Student: The target is a flavodoxin family protein from Roseicyclus.

Target sequence: MRTVILVYSRSGRSLAMARLLSAQCGAEIREIKCPRYEGPLGRLRVWGDIVAKRLPEISVTPDIGPADLLIVGAPVWAGQLAAPLRRALQQAERMPPVVGVFATRRRMGFSTLIDMDLEALALSGIAPTKPMPFLSLLRPEHHVERARKAIEVFCNTLAPLLERRVAPALTLSFRAA

Starting minibinder: SLQEEILRKIAIVEDNPDLSNDEKSRILYEMLDLLDKIEAQGDESAIPFIQLVYSYVLHELFQVREREARAAQ

Here is the predicted structure of the unmutated complex.
Amino acid sequence: MRTVILVYSRSGRSLAMARLLSAQCGAEIREIKCPRYEGPLGRLRVWGDIVAKRLPEISVTPDIGPADLLIVGAPVWAGQLAAPLRRALQQAERMPPVVGVFATRRRMGFSTLIDMDLEALALSGIAPTKPMPFLSLLRPEHHVERARKAIEVFCNTLAPLLERRVAPALTLSFRAA
Amino acid sequence: SLQEEILRKIAIVEDNPDLSNDEKSRILYEMLDLLDKIEAQGDESAIPFIQLVYSYVLHELFQVREREARAAQ
């Protein structure tokens, strides 16, 4: 069984959480790169794209290939998952039947978070499972042990879903735009 | 307790299939506000409950939004 974490991180917070998830569930990590948001003008481009509702160009190297479980994650910007992750989900050619989502967030309520997760599902074309494996971490850098506990619970939720699968692994690839 | 209030709201949603999309959404978002209060208590033993309720709400709101999108076509 192959699990992949696809993560975008500008400040390193989401990547740090991806590493904790990887340690718990043995997943490989793939970073989304977004050169447009790097460098001294990067923050300005982030805000400009938010206002214009534009998704940036991204790359994922190496390509992910086949996976049985995909976990996607990013920081929250302006009440949404960061645009590089949303671009990656928009560009995905196929998705595995089991997908988990995580977000790193600062002060925000679950009502704002749910709207972000609903948007991510809509962009990805992921059919919801019952239960739906989502993980959202409030200020994980300030509450590391709570984050580890939440990650453990999330991974335990995934295991029964994976055990009931009989479909072959789907090819997951992202193309540079 | 906050957990008991959430469980009563789940029962309302499950026992009343005739709820309008707006009413169902309102109840689901009220449950999320209650989750915020539970999370603020900081009790790590509540984490499984929070995640299960969040997953329930997400699934139900996704269904509501799908129905709304189809009705608008």

Tutor: All structures and binding outcomes here are computed predictions, not experimental measurements.

Student: Does E44L/Q51M/H59F tighten or loosen the modelled complex?

Tutor: It tightens the modelled complex and becomes the working design. On the binder's third helix, Q51 touches only the target's V153, whereas M51 also reaches A150 and F154. F59 extends histidine's contact with target P128 and K130 to T129 and P131. L44 rests against target R146, which glutamate only grazed. Better hydrophobic coverage probably helps, though no substitution can take sole credit. Throughout, residues numbered above 100 are the target's, and the rest are the binder's.

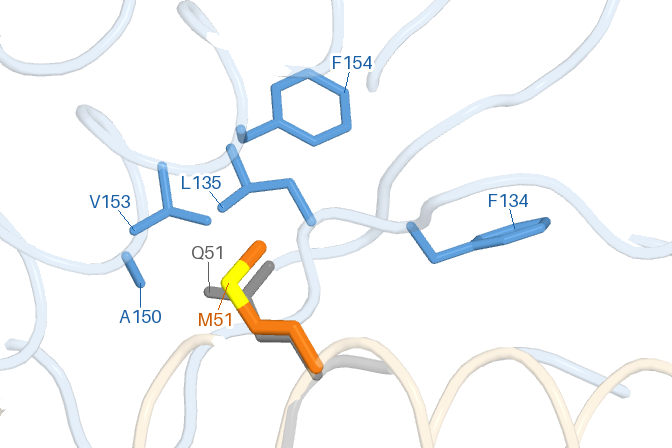
Q51M near target A150, V153 and F154, with the old side chain gray, the new one orange and target residues blue. Dashes in these pictures mark polar contacts in a single prediction; only those that persist from model to model count as bonds in the text.

Student: Does I47D/R65M make a better or a worse binder?

Tutor: A far worse binder, by prediction. D47 forms a salt bridge with R146 but gives up isoleucine's packing against K149 and A150. M65 loses arginine's salt bridge to D115 and only skims L118. The new charge pair apparently cannot repay those losses.

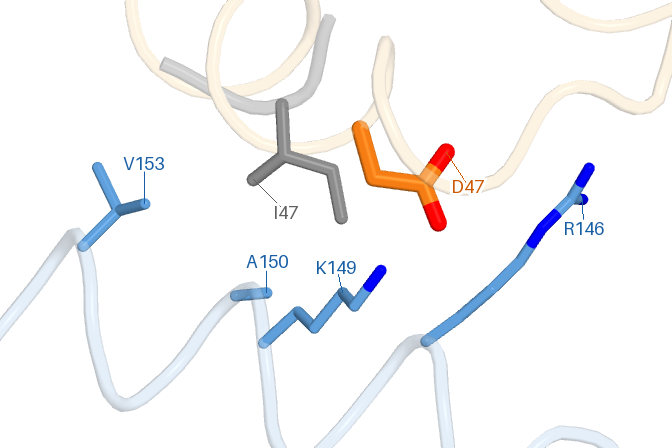
I47D beside target R146, K149, A150 and V153.

Student: Does L32Q/Y54E disrupt association with the target?

Tutor: Yes, predicted association is severely disrupted, and the variant cannot be placed reliably. In the working design, L32 on the second helix and Y54 on the third both cover F110 and I114, and Y54 hydrogen-bonds to D117. Polar replacements plausibly suit this greasy patch poorly, and glutamate could repel D117.

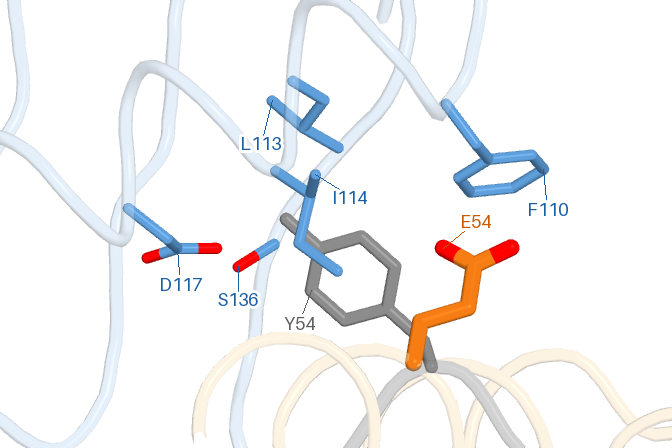
Y54E laid onto the earlier design's pose, near target F110, L113, I114 and D117.

Student: Does Y29H/L58Y/F62M improve binding?

Tutor: No, predicted binding is worse. H29 loses tyrosine's hydrogen bond to D115. L58 nestles among I114, D117, L118, L121 and F134, while the larger Y58 keeps only F134. M62 merely brushes L118, where phenylalanine also covered L121, A127 and P128. Any of these losses could contribute.

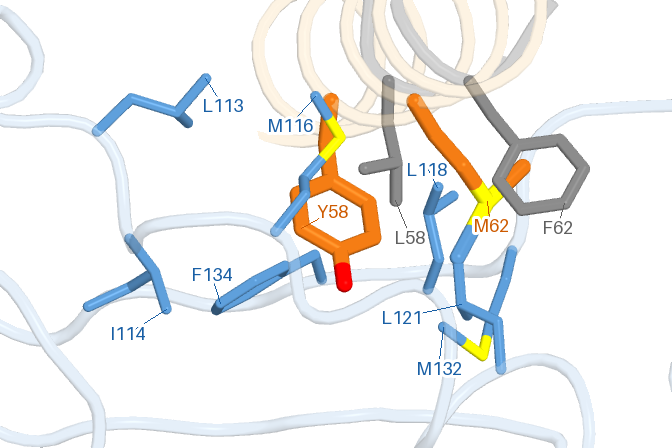
L58Y/F62M with target I114, L118, L121 and F134.

Student: Does L44V/I47L/M51L make the association less stable?

Tutor: Yes, it is computed to be less stable. V44 shifts from R146 to K149, and L47 keeps isoleucine's partners. L51 retains V153 but loses A150 and F154, while E39 loses some contact with R146. The substituted positions all stay hydrophobic, so shape and reach seem to matter too.

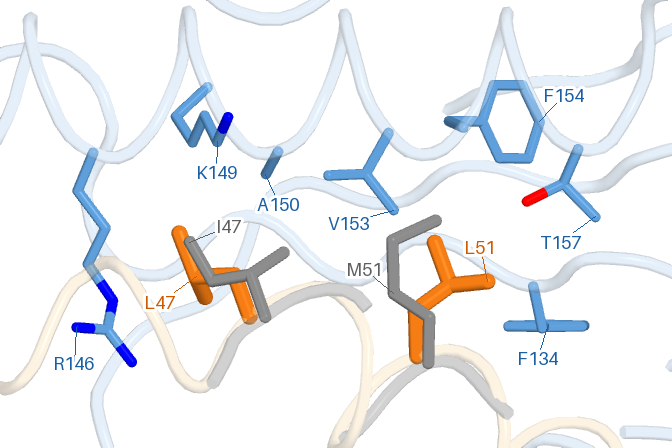
I47L/M51L near target R146, K149, A150, V153 and F154.

Student: Is the complex tighter or looser with M51D/S55A/F59A?

Tutor: Much looser, in the model. D51 puts a charge beside methionine's hydrophobic patch and scarcely engages it. A55 cannot make serine's hydrogen bonds to the backbone of M132 and F134, and A59 keeps only K130 of the loop that phenylalanine covered. A new E60 salt bridge to K130 does not rescue the variant.

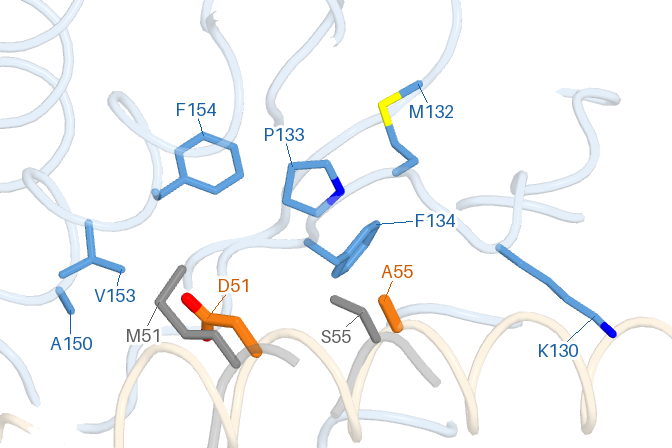
M51D/S55A with target M132, F134, A150, V153 and F154.

Student: Is the binder better or worse with L58W/F59T?

Tutor: It is predicted to be far worse. W58 reaches P128 and keeps L118 and L121, but leaves I114, D117 and F134. T59 makes no lasting contact with the target. Tryptophan may be too bulky for leucine's niche, and threonine too short to cover the loop.

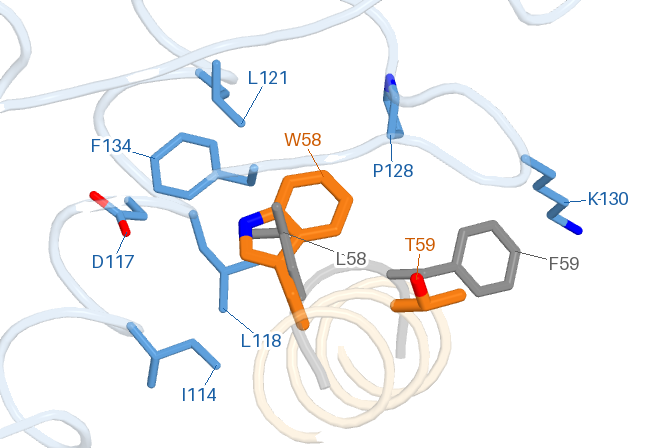
L58W/F59T near target I114, L118, L121, P128 and K130.

Student: Does L35I/E39W disrupt association?

Tutor: No, predicted association is about the same, so the working design stays. On the second helix, I35 meets F110 as leucine did. W39 gives up glutamate's salt bridge to R146 but still lies against F110, L138 and R146, and adds H143. Gains and losses may roughly cancel.

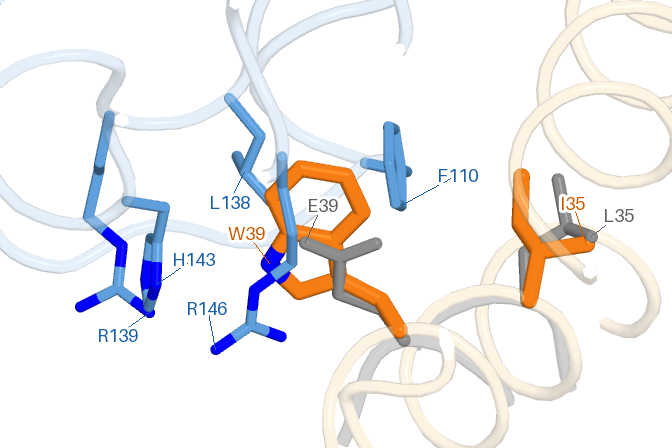
L35I/E39W beside target F110, L138, H143 and R146.

Student: Does M51W/F62V improve binding?

Tutor: No, it weakens predicted binding. W51 trades A150 for P133 and L135, and nearby S55 loses its hydrogen bond to the F134 backbone. V62 keeps P128 but no longer reaches L118, L121 or A127. Either the added bulk at 51 or the missing ring at 62 could be responsible.

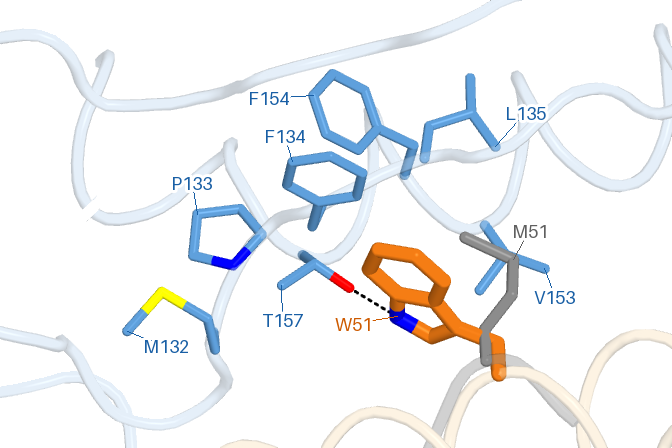
M51W among target P133, L135, V153 and F154.

Student: Does L52S/S55A/Y56K destabilize the association?

Tutor: No, the modelled association becomes more stable, and this is now the working design. On the third helix, neither leucine nor serine at 52 holds onto the target. A55 gives up serine's hydrogen bonds, and K56 only grazes P131, where tyrosine had no regular partner. The contacts do not explain the gain, but those hydrogen bonds appear dispensable.

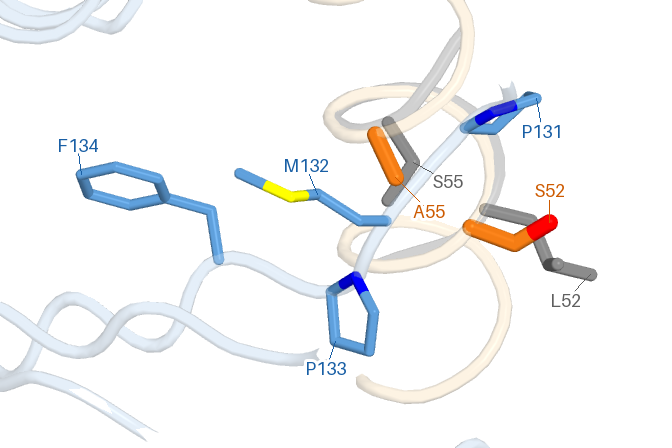
L52S/S55A near target P131, M132, P133 and F134.

Student: Does I47V/P48V tighten or loosen the complex?

Tutor: It greatly loosens the modelled complex. The shorter V47 keeps K149 and A150 but loses R146. Proline at 48 sits against K149 and V153, whereas valine hardly reaches V153. D36 and F62 also lose packing farther away, suggesting that changes here alter how the whole binder sits.

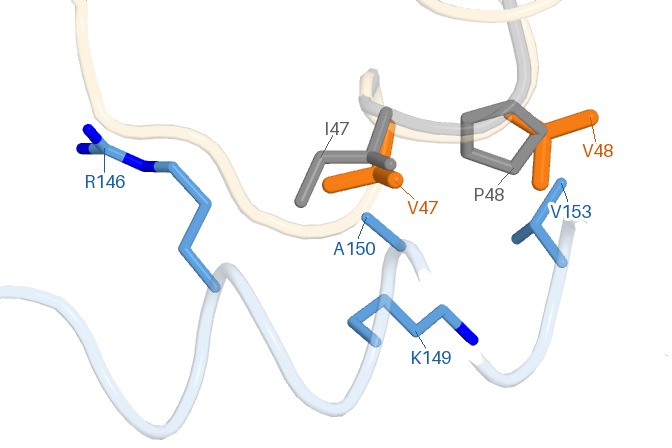
I47V/P48V beside target R146, K149, A150 and V153.

Student: Would Y29W/D36Y give a better or a worse binder?

Tutor: A much worse one is expected. W29 touches S111 and I114 but lacks tyrosine's hydrogen bond to D115. Y36 keeps G109 while losing aspartate's packing with F110 and its hydrogen bond to that residue's backbone. Larger rings seem a poor exchange for these polar links from the second helix.

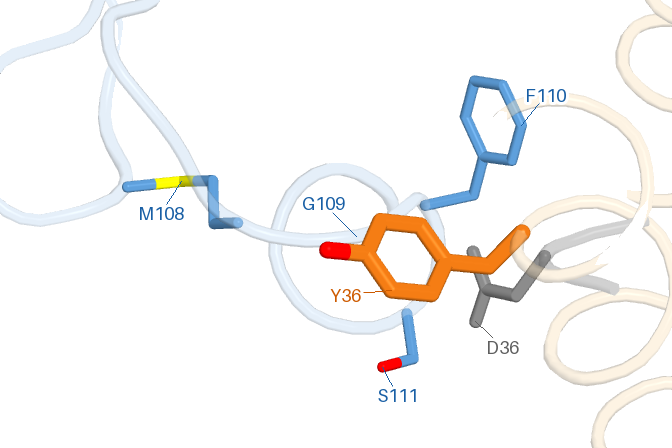
D36Y near target G109, F110 and S111.

Student: Does E39L/F59Y disrupt association?

Tutor: Yes, severely, according to the prediction. L39 keeps glutamate's contact with F110 and adds M108, while Y59 covers the same loop residues as phenylalanine. Y54 loses a hydrogen bond to the I114 backbone, but the contacts do not readily explain so large a drop.

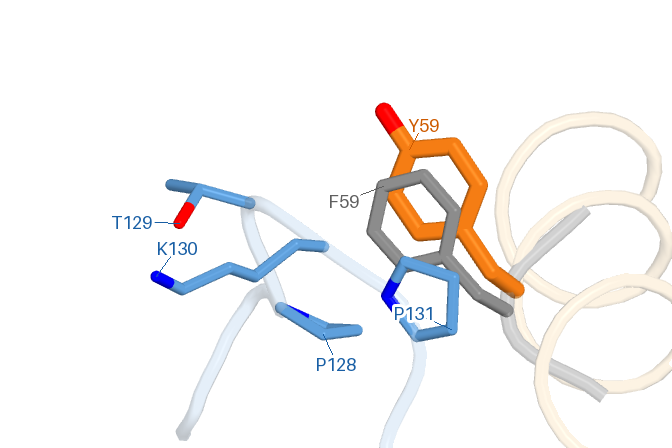
F59Y against target P128, T129, K130 and P131.

Student: Does L32A/P48E/V57L improve binding?

Tutor: No, predicted binding is far worse, with no dependable arrangement of the complex. In the working design, L32 meets F110, S111 and I114, P48 meets K149 and V153, and V57 meets I114. Alanine might leave a hollow over the hydrophobic patch, though the other substitutions could matter as much.

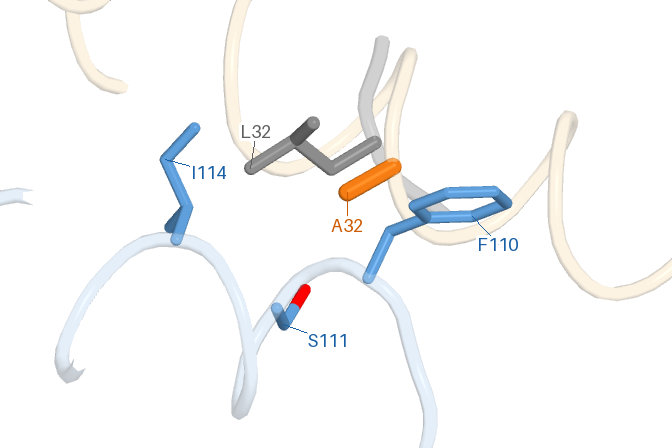
L32A laid onto the earlier design's pose, near target F110, S111 and I114.

Student: Does L35M/L44E/F59R make the association less stable?

Tutor: Yes, far less stable in the model. M35 still touches F110. E44 leaves leucine's partner R146 for K149 and E145, bringing negative charges close together. R59 finds no consistent hold on the loop that phenylalanine covered. Repulsion and lost loop packing are both plausible causes.

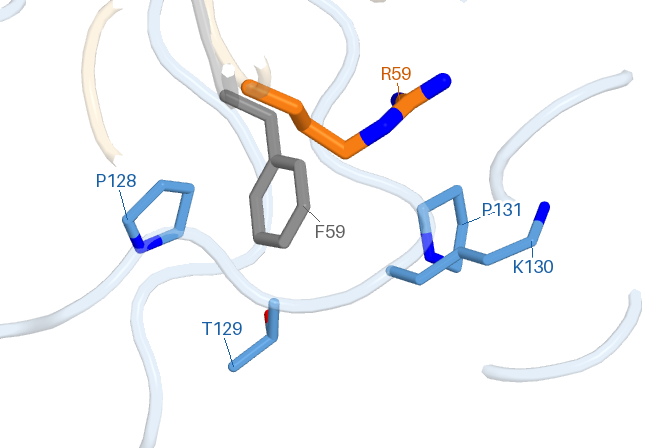
F59R with target P128, T129, K130 and P131.

Student: Does L35M/F62Y tighten or loosen the complex?

Tutor: It tightens the predicted complex and becomes the working design. M35 lies against F110 as leucine did. Y62 keeps A127 and P128 but leaves L118 and L121. Flexible methionine may fit better, or tyrosine's hydroxyl may suit the loop's edge, but the contacts alone do not account for the gain.

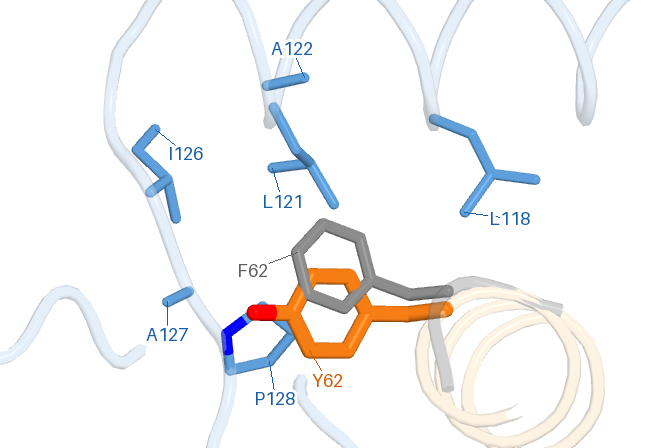
F62Y near target L118, L121, A127 and P128.

Student: Does M35L/M51Q/F59Y make the binder better or worse?

Tutor: Far worse, by prediction. L35 and Y59 keep their predecessors' partners. Q51 hydrogen-bonds to the A150 backbone but loses methionine's contacts with L135 and F154, probably a poor trade on a hydrophobic surface. Both variants carrying F59Y fare badly, which casts suspicion on its hydroxyl without isolating it.

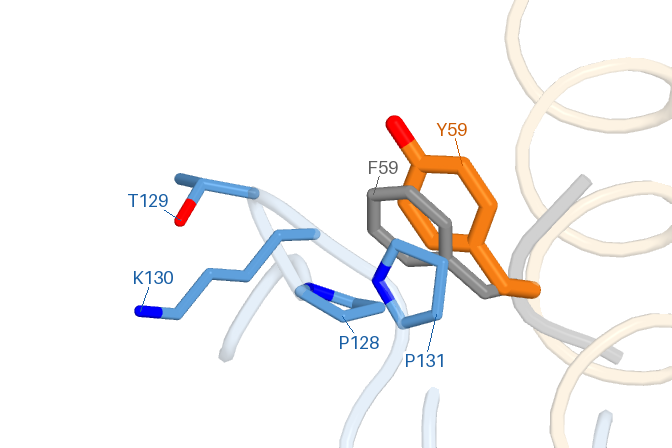
F59Y beside target P128, T129, K130 and P131.

Student: Does M35L/F59H/Y62H improve binding?

Tutor: No, computed binding is worse. L35 still meets F110. H59 holds K130 and P131 but loses P128 and T129, and H62 keeps P128 while exchanging A127 for L121. The smaller, more polar rings may cover this loop less well.

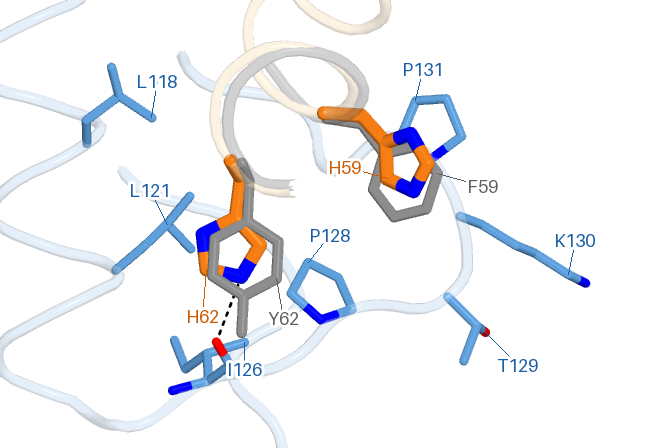
F59H/Y62H with target L121, P128, T129, K130 and P131.

Student: Which design is best overall?

Tutor: The one carrying L35M/E44L/Q51M/L52S/S55A/Y56K/H59F/F62Y. It is predicted to bind far better than the start, and its interface is modelled with confidence.

Final sequence: SLQEEILRKIAIVEDNPDLSNDEKSRILYEMLDLMDKIEAQGDLSAIPFIMSVYAKVLFELYQVREREARAAQ

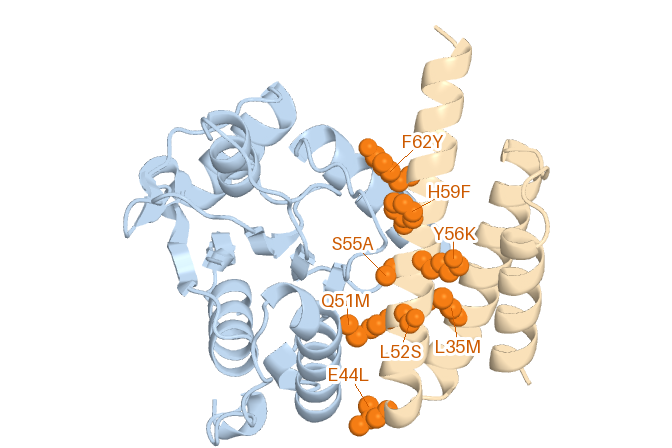
The whole final complex, with the target pale blue, the binder pale orange and side chains that differ from the start as orange spheres.

Student: What does this target want from a binder?

Tutor: The predictions favor a broad hydrophobic face, supported by polar links. Binder L32, M35, I50, Y54, V57, L58 and L61 cover the target helix bearing F110, I114 and L118. Around them, Y29 and R65 pair with target D115, Y54 with D117, D33 with S111, and D36 with the F110 backbone.

Against the target helix running from E145 to F154, they favor nonpolar side chains of particular shapes: leucine at binder position 44, isoleucine at 47, proline at 48 and a long, flexible methionine at 51. Along the target loop from A127 to P131, they favor phenylalanine at 59 and a large ring such as tyrosine at 62. Position 55 can do without hydrogen bonds.

They disfavor variants with polar or small residues at 32, acids at 44, 47, 51 or 54, bulky rings at 58, or broken polar links at 29, 36 and 65. Every variant replacing F59 also fares worse. Because the substitutions come in groups, each preference for a single position remains an inference.